Scientist: The target is bacterial Ferredoxin-1, with this sequence: MPLNKLTLMPDRVEILLPDGSCLTDIEYERPEQLIPFGCRSGACGACVIEVLDGSASLGEADPDERDFLEDLGRADGNHRLACQCRLLGAATVRVAQQ

The starting minibinder is: DREFERALRRIRRRYPGYPREYISRDLIRIRFRRFLRKYGGDADDFYDWFRRNLDDYFYYHYYRRQ

Predicted structure:
């Protein structure tokens, strides 16, 4: 199974996950809270990330995710719900600022 | 809107020291409407769900901003 690299800024933490892994899987790789996950089903908005590079590597957001992000003020296309992303290539992200 | 206001009061009492932009009325309303659309229920159900799923989020942002 090929591994893809997820880089979390600003601390430059690098996590390797199998291709197609949900980003919630980072919870098994590191003990610290790297992304604040909540419901893990796309309903609560705890896990909003900003995509700094590699947006095509995170899978497509469906219309429900896009609508919710727009409601949360994140409509510019560079934000995702991390629990709804699958890692399909290299990507660089950070937890979205409030 | 009585249901929303009740839930908002409970949430604000749970997180009294957090910046207003984290627990803003508008952002809580967005989550309230989304919760009801997906799960149904009432303000008590929403509050319990909100607490279970967003406590770690507020902890992350409160401590990480320090």
């Amino acid at each position: 199974m090929p591994l893809n690299k997820l880089t979390l800024m600003p601390d430059r933490v690098e996590i390797l996950l199998p291709d197609g892994s949900c980003l919630t899987d980072i919870e098994y790789e590191r003990p610290e809270q790297l992304i604040p996950f909540g419901c893990r089903s796309g309903a609560c908005g705890a896990c909003v990330i900003e995509v700094l590079d590699g947006s095509a590597s995170l899978g497509e957001a469906d219309p429900d995710e896009r609508d919710f992000l727009e409601d949360l003020g994140r409509a510019d296309g560079n934000h995702r719900l991390a629990c709804q992303c699958r890692l399909l290539g290299a990507a660089t992200v950070r937890v979205a600022q409030q | 809107d009585r249901e929303f206001e009740r839930a908002l009061r409970r949430i604000r009492r749970r997180y009294p020291g957090y910046p207003r932009e984290y627990i803003s009325r508008d952002l809580i309303r967005i989550r309230f409407r989304r919760f009801l659309r997906k799960y149904g229920g009432d303000a008590d159900d929403f509050y319990d769900w909100f607490r279970r799923n967003l406590d770690d989020y507020f902890y992350y942002h409160y401590y990480r901003r320090q």

Colleague: All the structures and binding changes here are computed predictions, and none has been confirmed by measurement.

Scientist: What happens in round 1, when the binder's Arg34 goes to Leu?

Colleague: It is predicted to impair binding severely. From helix 2, Arg34 hydrogen-bonds to the backbone of the target's Gly42 and Ala43, rests against Ala43 and Phe68, and forms a salt bridge with Asp64. Leucine cannot make those polar links, which may be why no reliable binding arrangement emerges. The starting design remains the template, our best so far.

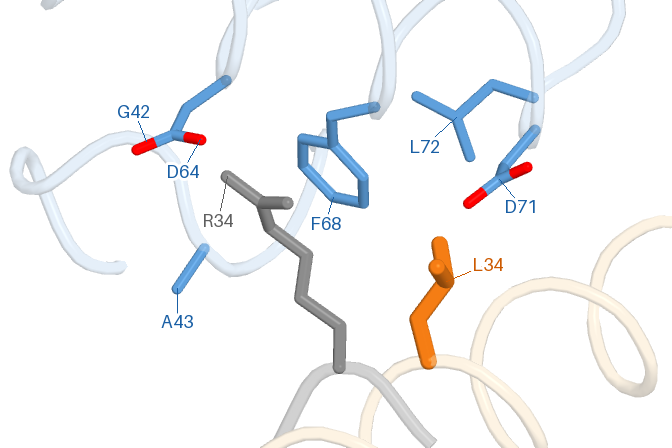
Arg34 to Leu near target Gly42, Ala43, Asp64 and Phe68, with the old side chain gray, the new one orange and target residues blue. Each close-up shows one of several predicted models, with close polar atoms joined by dashes; the text goes by what most predictions agree on, which may be fewer bonds.

Scientist: Round 2 takes the binder's Leu54 to Val.

Colleague: That comes out far behind in the prediction. Leu54, in helix 3, lies against the target's loop residues Cys44 and Ala46. Valine may be too short to reach them, though its complex is too uncertain to tell.

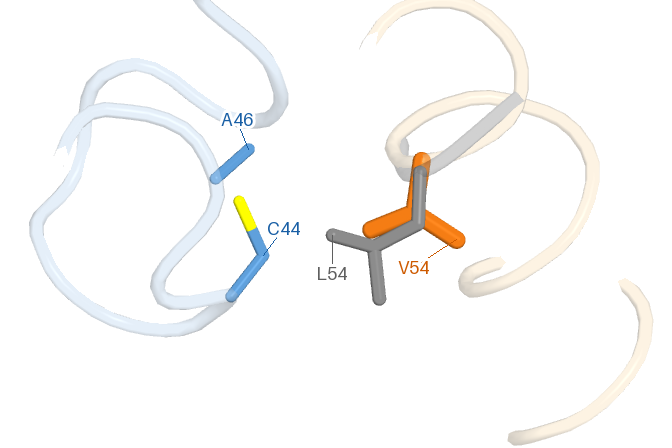
Leu54 to Val, with target Cys44 and Ala46.

Scientist: And Arg34 to Met in round 3?

Colleague: Methionine is predicted to impair binding. It still touches the target's Ala43 and Phe68, but the hydrogen bonds and salt bridge disappear. The binder's Lys38 also trades its salt bridge with target Asp64 for a hydrogen bond to the Ser41 backbone. A long, flexible chain seems to replace only arginine's nonpolar stem.

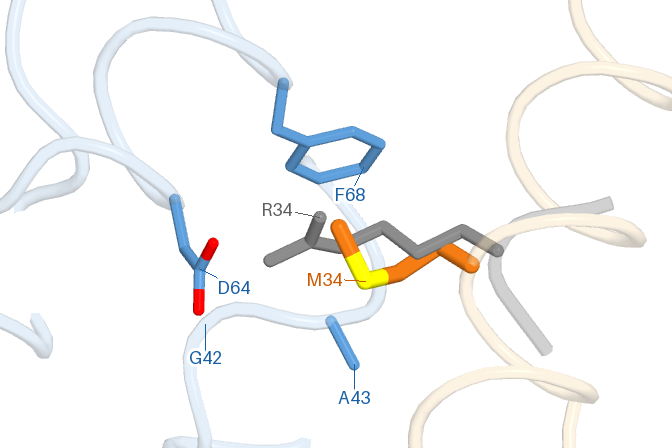
Arg34 to Met, with target Gly42, Ala43, Asp64 and Phe68.

Scientist: Round 4 changes Leu54 to Arg.

Colleague: The prediction puts it far behind, with no dependable placement on the target. A long, charged group probably fits poorly where leucine meets the target's Cys44 and Ala46. Together with valine, this suggests that both size and nonpolar character matter.

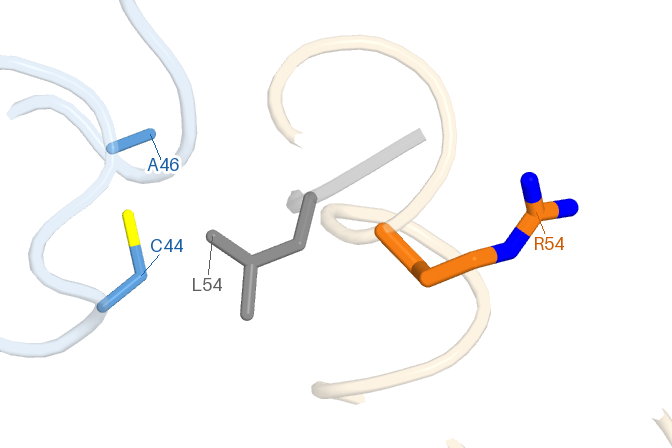
Leu54 to Arg, with target Cys44 and Ala46.

Scientist: How does the binder's Tyr39 to Leu fare in round 5?

Colleague: It is predicted to impair binding greatly. Tyr39, in helix 2, hydrogen-bonds to the target's Ser41 and touches Ala43; leucine keeps only the latter contact. Along the helix, Leu27 leaves target Leu72, Arg34 loses its bond to the Ala43 backbone, and Arg37 loses its salt bridge with Asp64. Tyrosine may help seat the whole helix.

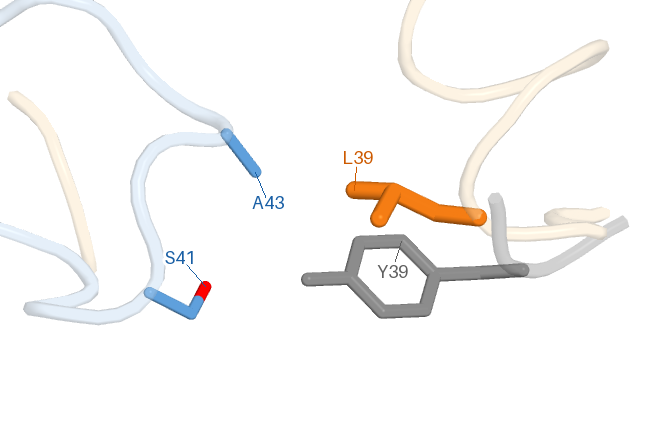
Tyr39 to Leu, with target Ser41 and Ala43.

Scientist: In round 6, the binder's Asn53 goes to Ile.

Colleague: Isoleucine comes out far behind in the prediction. Asn53, in helix 3, nestles against the target's Gly38, Cys39 and Cys44 and hydrogen-bonds to the Cys39 backbone. Isoleucine keeps the packing without that bond. Although new contacts appear elsewhere, the binder's Arg31 and Arg34 each lose a backbone bond to this loop, so the branched side chain may disturb the fit.

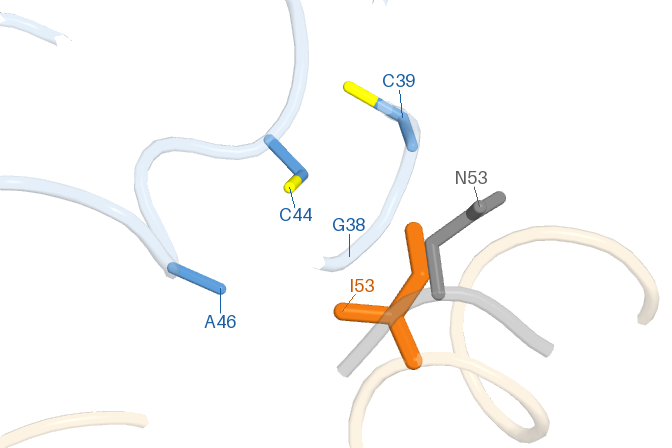
Asn53 to Ile, with target Gly38, Cys39, Cys44 and Ala46.

Scientist: What about the binder's Glu21 to Gln in round 7?

Colleague: This mutation is predicted to impair binding. Glu21 sits in a loop and only grazes the target's Gln98, while glutamine makes no lasting contact. So small a difference does not explain the result.

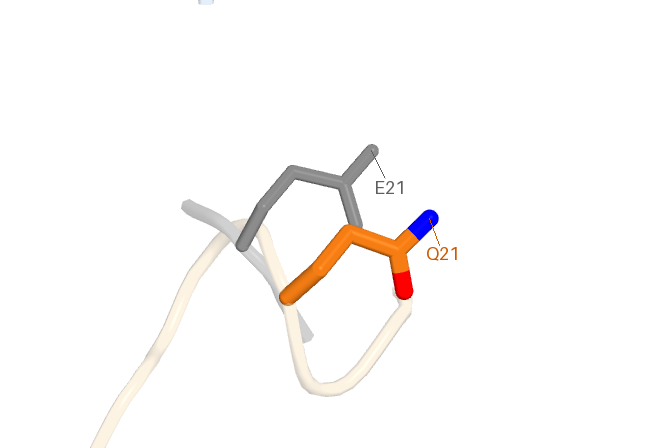
Glu21 to Gln, with no target residue close enough to be drawn.

Scientist: Round 8 takes Asn53 to Gln.

Colleague: It falls far behind in the prediction and yields no trustworthy complex. Glutamine has the same amide on a chain one carbon longer, perhaps too long for the space beside the target's Gly38, Cys39 and Cys44.

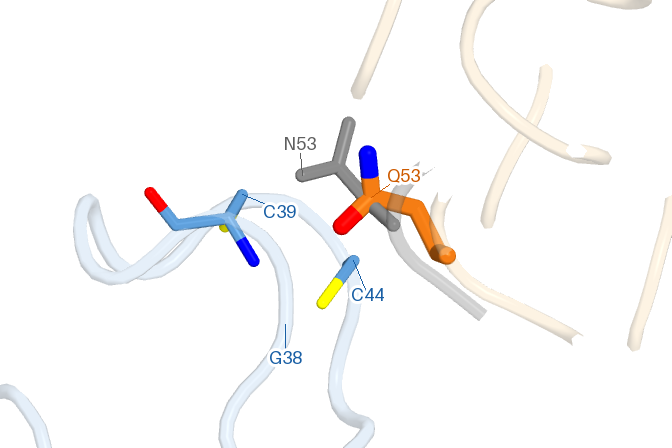
Asn53 to Gln, with target Gly38, Cys39 and Cys44.

Scientist: And the binder's Asp56 to Tyr in round 9?

Colleague: Tyrosine is predicted to improve binding. Asp56, in helix 3, offers only a backbone hydrogen bond to the target's Gln33. Tyr56 instead lies against Gln33 and Pro36, and an aromatic ring is a natural partner for proline. The binder's Tyr60 lets go of Gln33, but its Arg64 gains a bond to the target's Glu32 backbone and its Arg65 reaches Val95. The broader contact plausibly explains the gain. This design becomes the template.

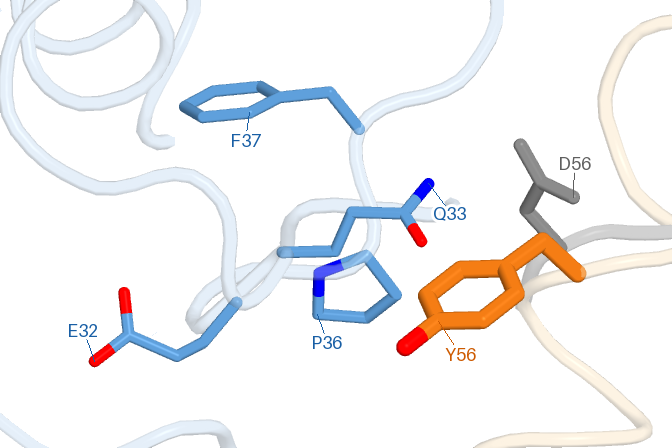
Asp56 to Tyr, with target Glu32, Gln33, Pro36 and Phe37.

Scientist: Round 10 changes the binder's Tyr57 to Phe.

Colleague: A large impairment of binding is predicted. Both rings contact the target's Ala46 and Gln98 from helix 3, but phenylalanine lacks the hydroxyl and loses the hydrogen bond to Gln98. The binder's Arg65 also detaches from target Val95 and Ala96. The hydroxyl may help position this end of the helix.

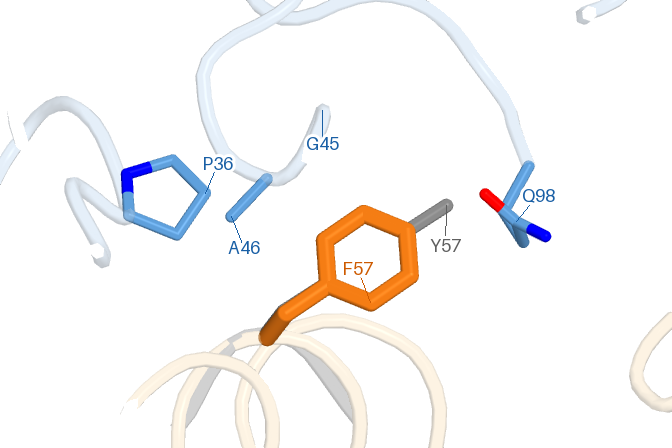
Tyr57 to Phe, with target Pro36, Gly45, Ala46 and Gln98.

Scientist: What does the binder's Lys38 to Leu do in round 11?

Colleague: It comes out ahead in the prediction. Lys38, in helix 2, touches the target's Ala43 and forms a salt bridge with Asp64, and leucine retains only the Ala43 contact. No new contact explains the gain. Perhaps a nonpolar, helix-favoring residue suits alanine better, and the bridge is dispensable while Arg34 also pairs with Asp64. The template now carries Tyr56 and Leu38.

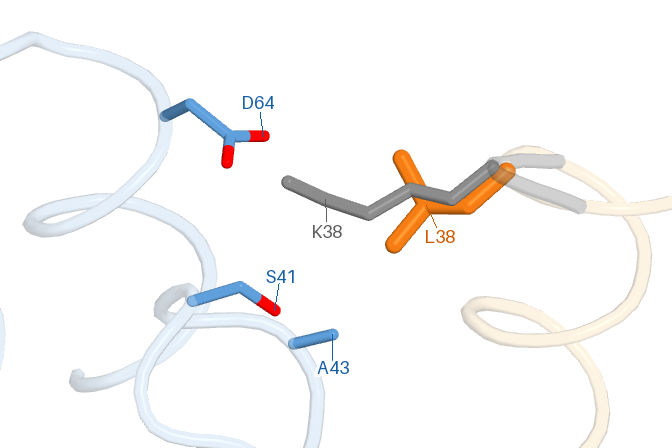
Lys38 to Leu, with target Ser41, Ala43 and Asp64.

Scientist: Round 12 takes Glu21 to Val.

Colleague: Valine is predicted to impair binding sharply. Neither residue has a stable contact with the target, yet the binder's Tyr22 loses a backbone hydrogen bond with target Gln98, Leu27 leaves Leu72, and Arg34 loses its bond to Ala43. Since glutamine also falls behind, the negative charge may support this arginine-rich binder's own shape.

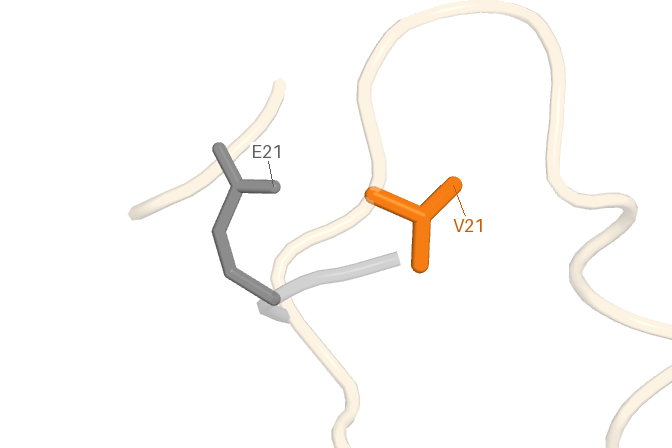
Glu21 to Val, with the old binder laid onto the new pose and no target residue close enough to be drawn.

Scientist: And Tyr57 to Leu in round 13?

Colleague: The prediction leaves it far behind. In this template, Tyr57 touches the target's Ala46 and Gln98, though without the earlier hydrogen bond. Leucine touches Pro36 and Ala46 instead. The binder's Tyr22 also stops resting on Gln98, and Arg64 loses its bonds to the target's Glu32 and Gln33 backbone. With phenylalanine in mind, I infer that the position needs tyrosine's full reach.

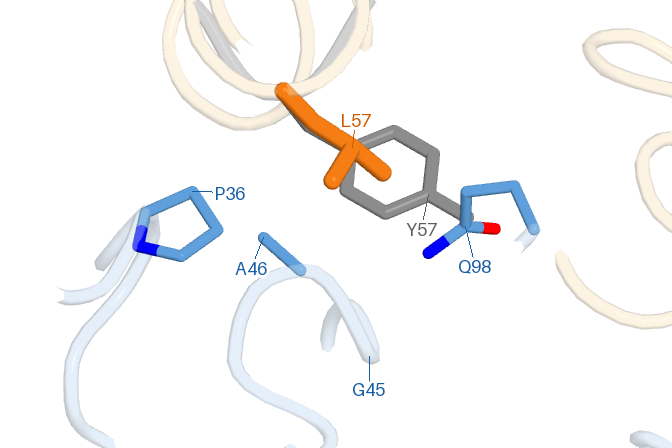
Tyr57 to Leu, with target Pro36, Gly45, Ala46 and Gln98.

Scientist: In round 14, the binder's Tyr60 goes to Phe.

Colleague: Predicted binding is essentially unchanged. Tyr60, in helix 3, covers the target's Pro36 and Val95 and hydrogen-bonds to the Leu34 backbone. Phenylalanine gives up the bond but touches all three residues, so the ring seems to do most of the work. The template keeps tyrosine.

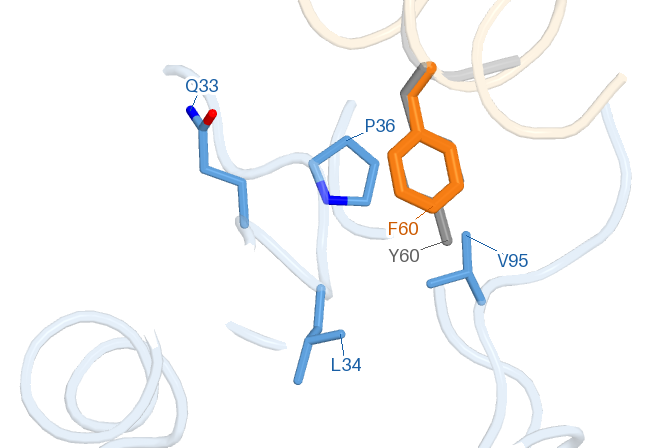
Tyr60 to Phe, with target Gln33, Leu34, Pro36 and Val95.

Scientist: How about Arg34 to Val in round 15?

Colleague: That is predicted to impair binding heavily. Valine touches the target's Ala43 and Phe68 but forms neither the backbone bonds nor the Asp64 salt bridge. The binder's Leu38 and Tyr39 come off Ala43, and Arg31 loses its bond to target Gly45. All three nonpolar replacements point to arginine's charged tip as an anchor.

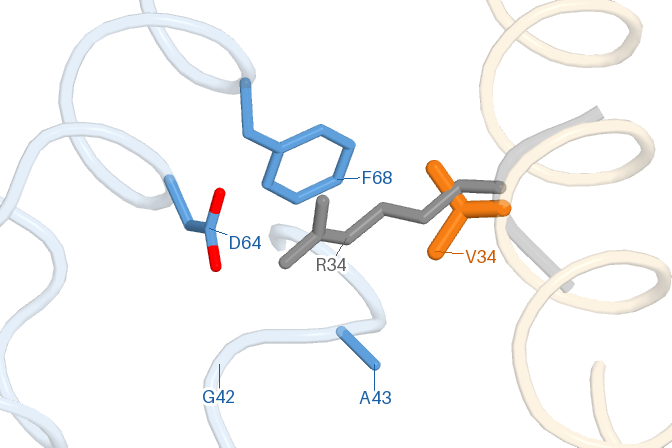
Arg34 to Val, with target Gly42, Ala43, Asp64 and Phe68.

Scientist: Round 16 changes Tyr60 to His.

Colleague: Histidine comes out far behind in the prediction. It holds none of tyrosine's contacts with the target's Leu34, Pro36 and Val95. The binder's Tyr56 and Tyr57 each gain a contact, but Arg64 loses both backbone bonds to the target. Given that phenylalanine is tolerated, histidine is probably too small and polar for this patch.

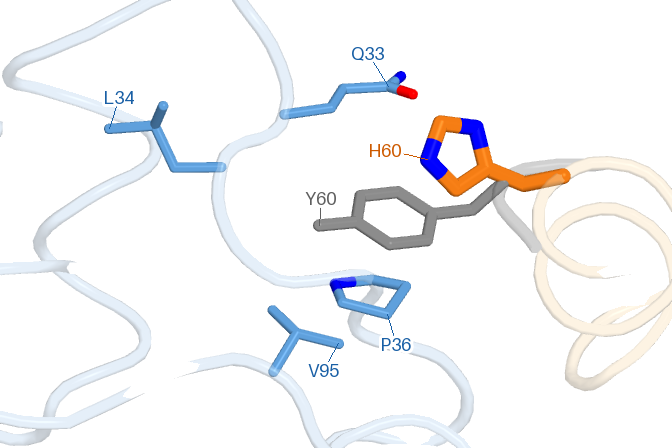
Tyr60 to His, with target Gln33, Leu34, Pro36 and Val95.

Scientist: And in round 17, Asn53 to Gln on the current template?

Colleague: Again it is predicted to impair binding severely. This time glutamine reproduces asparagine's packing against the target's Gly38, Cys39 and Cys44, and even the Cys39 backbone bond. The contacts therefore do not explain the loss, though the longer chain might make them only under strain.

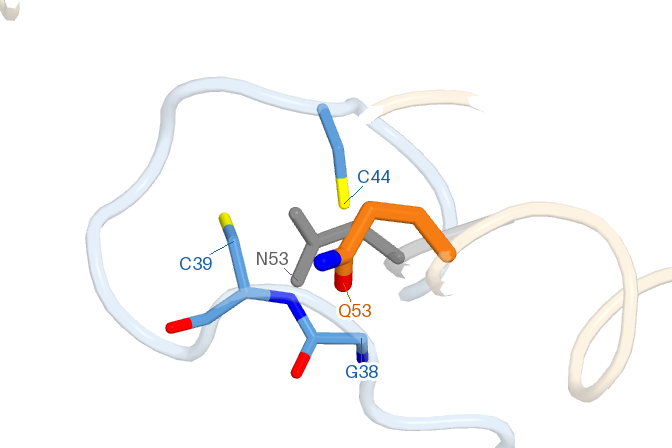
Asn53 to Gln, with target Gly38, Cys39 and Cys44.

Scientist: Which design is best overall?

Colleague: The one combining Asp56 to Tyr with Lys38 to Leu. It comes out far ahead of the start in the prediction, with a confidently modelled interface. Its sequence is: DREFERALRRIRRRYPGYPREYISRDLIRIRFRRFLRLYGGDADDFYDWFRRNLDYYFYYHYYRRQ

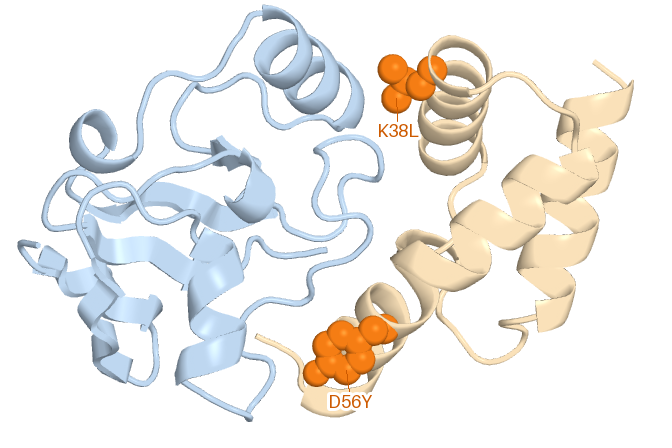
The final complex, with the target pale blue, the binder pale orange and the side chains of Leu38 and Tyr56 as orange spheres.

Scientist: So what does this target want from a binder?

Colleague: The predictions favor two helices fitted closely around the target's loop from Gly38 to Ala46. On the binder's helix 2, they favor arginine at 34, linking the loop backbone and Asp64, with leucine at 38 and tyrosine at 39 against Ala43. On helix 3, they favor a compact asparagine at 53, leucine at 54 and tyrosine at 57. The target's Pro36 region suits large rings, with tyrosine at 56 and either tyrosine or phenylalanine at 60. The binder's Leu27, Ile30, Arg31, Trp49 and Arg64 also make modelled contacts, but their alternatives are untested.

The predictions disfavor nonpolar residues at 34, longer or branched ones at 53, shorter or charged ones at 54, trimming the tyrosines at 39 and 57, and histidine at 60. They also favor keeping Glu21, even though it makes no lasting contact with the target.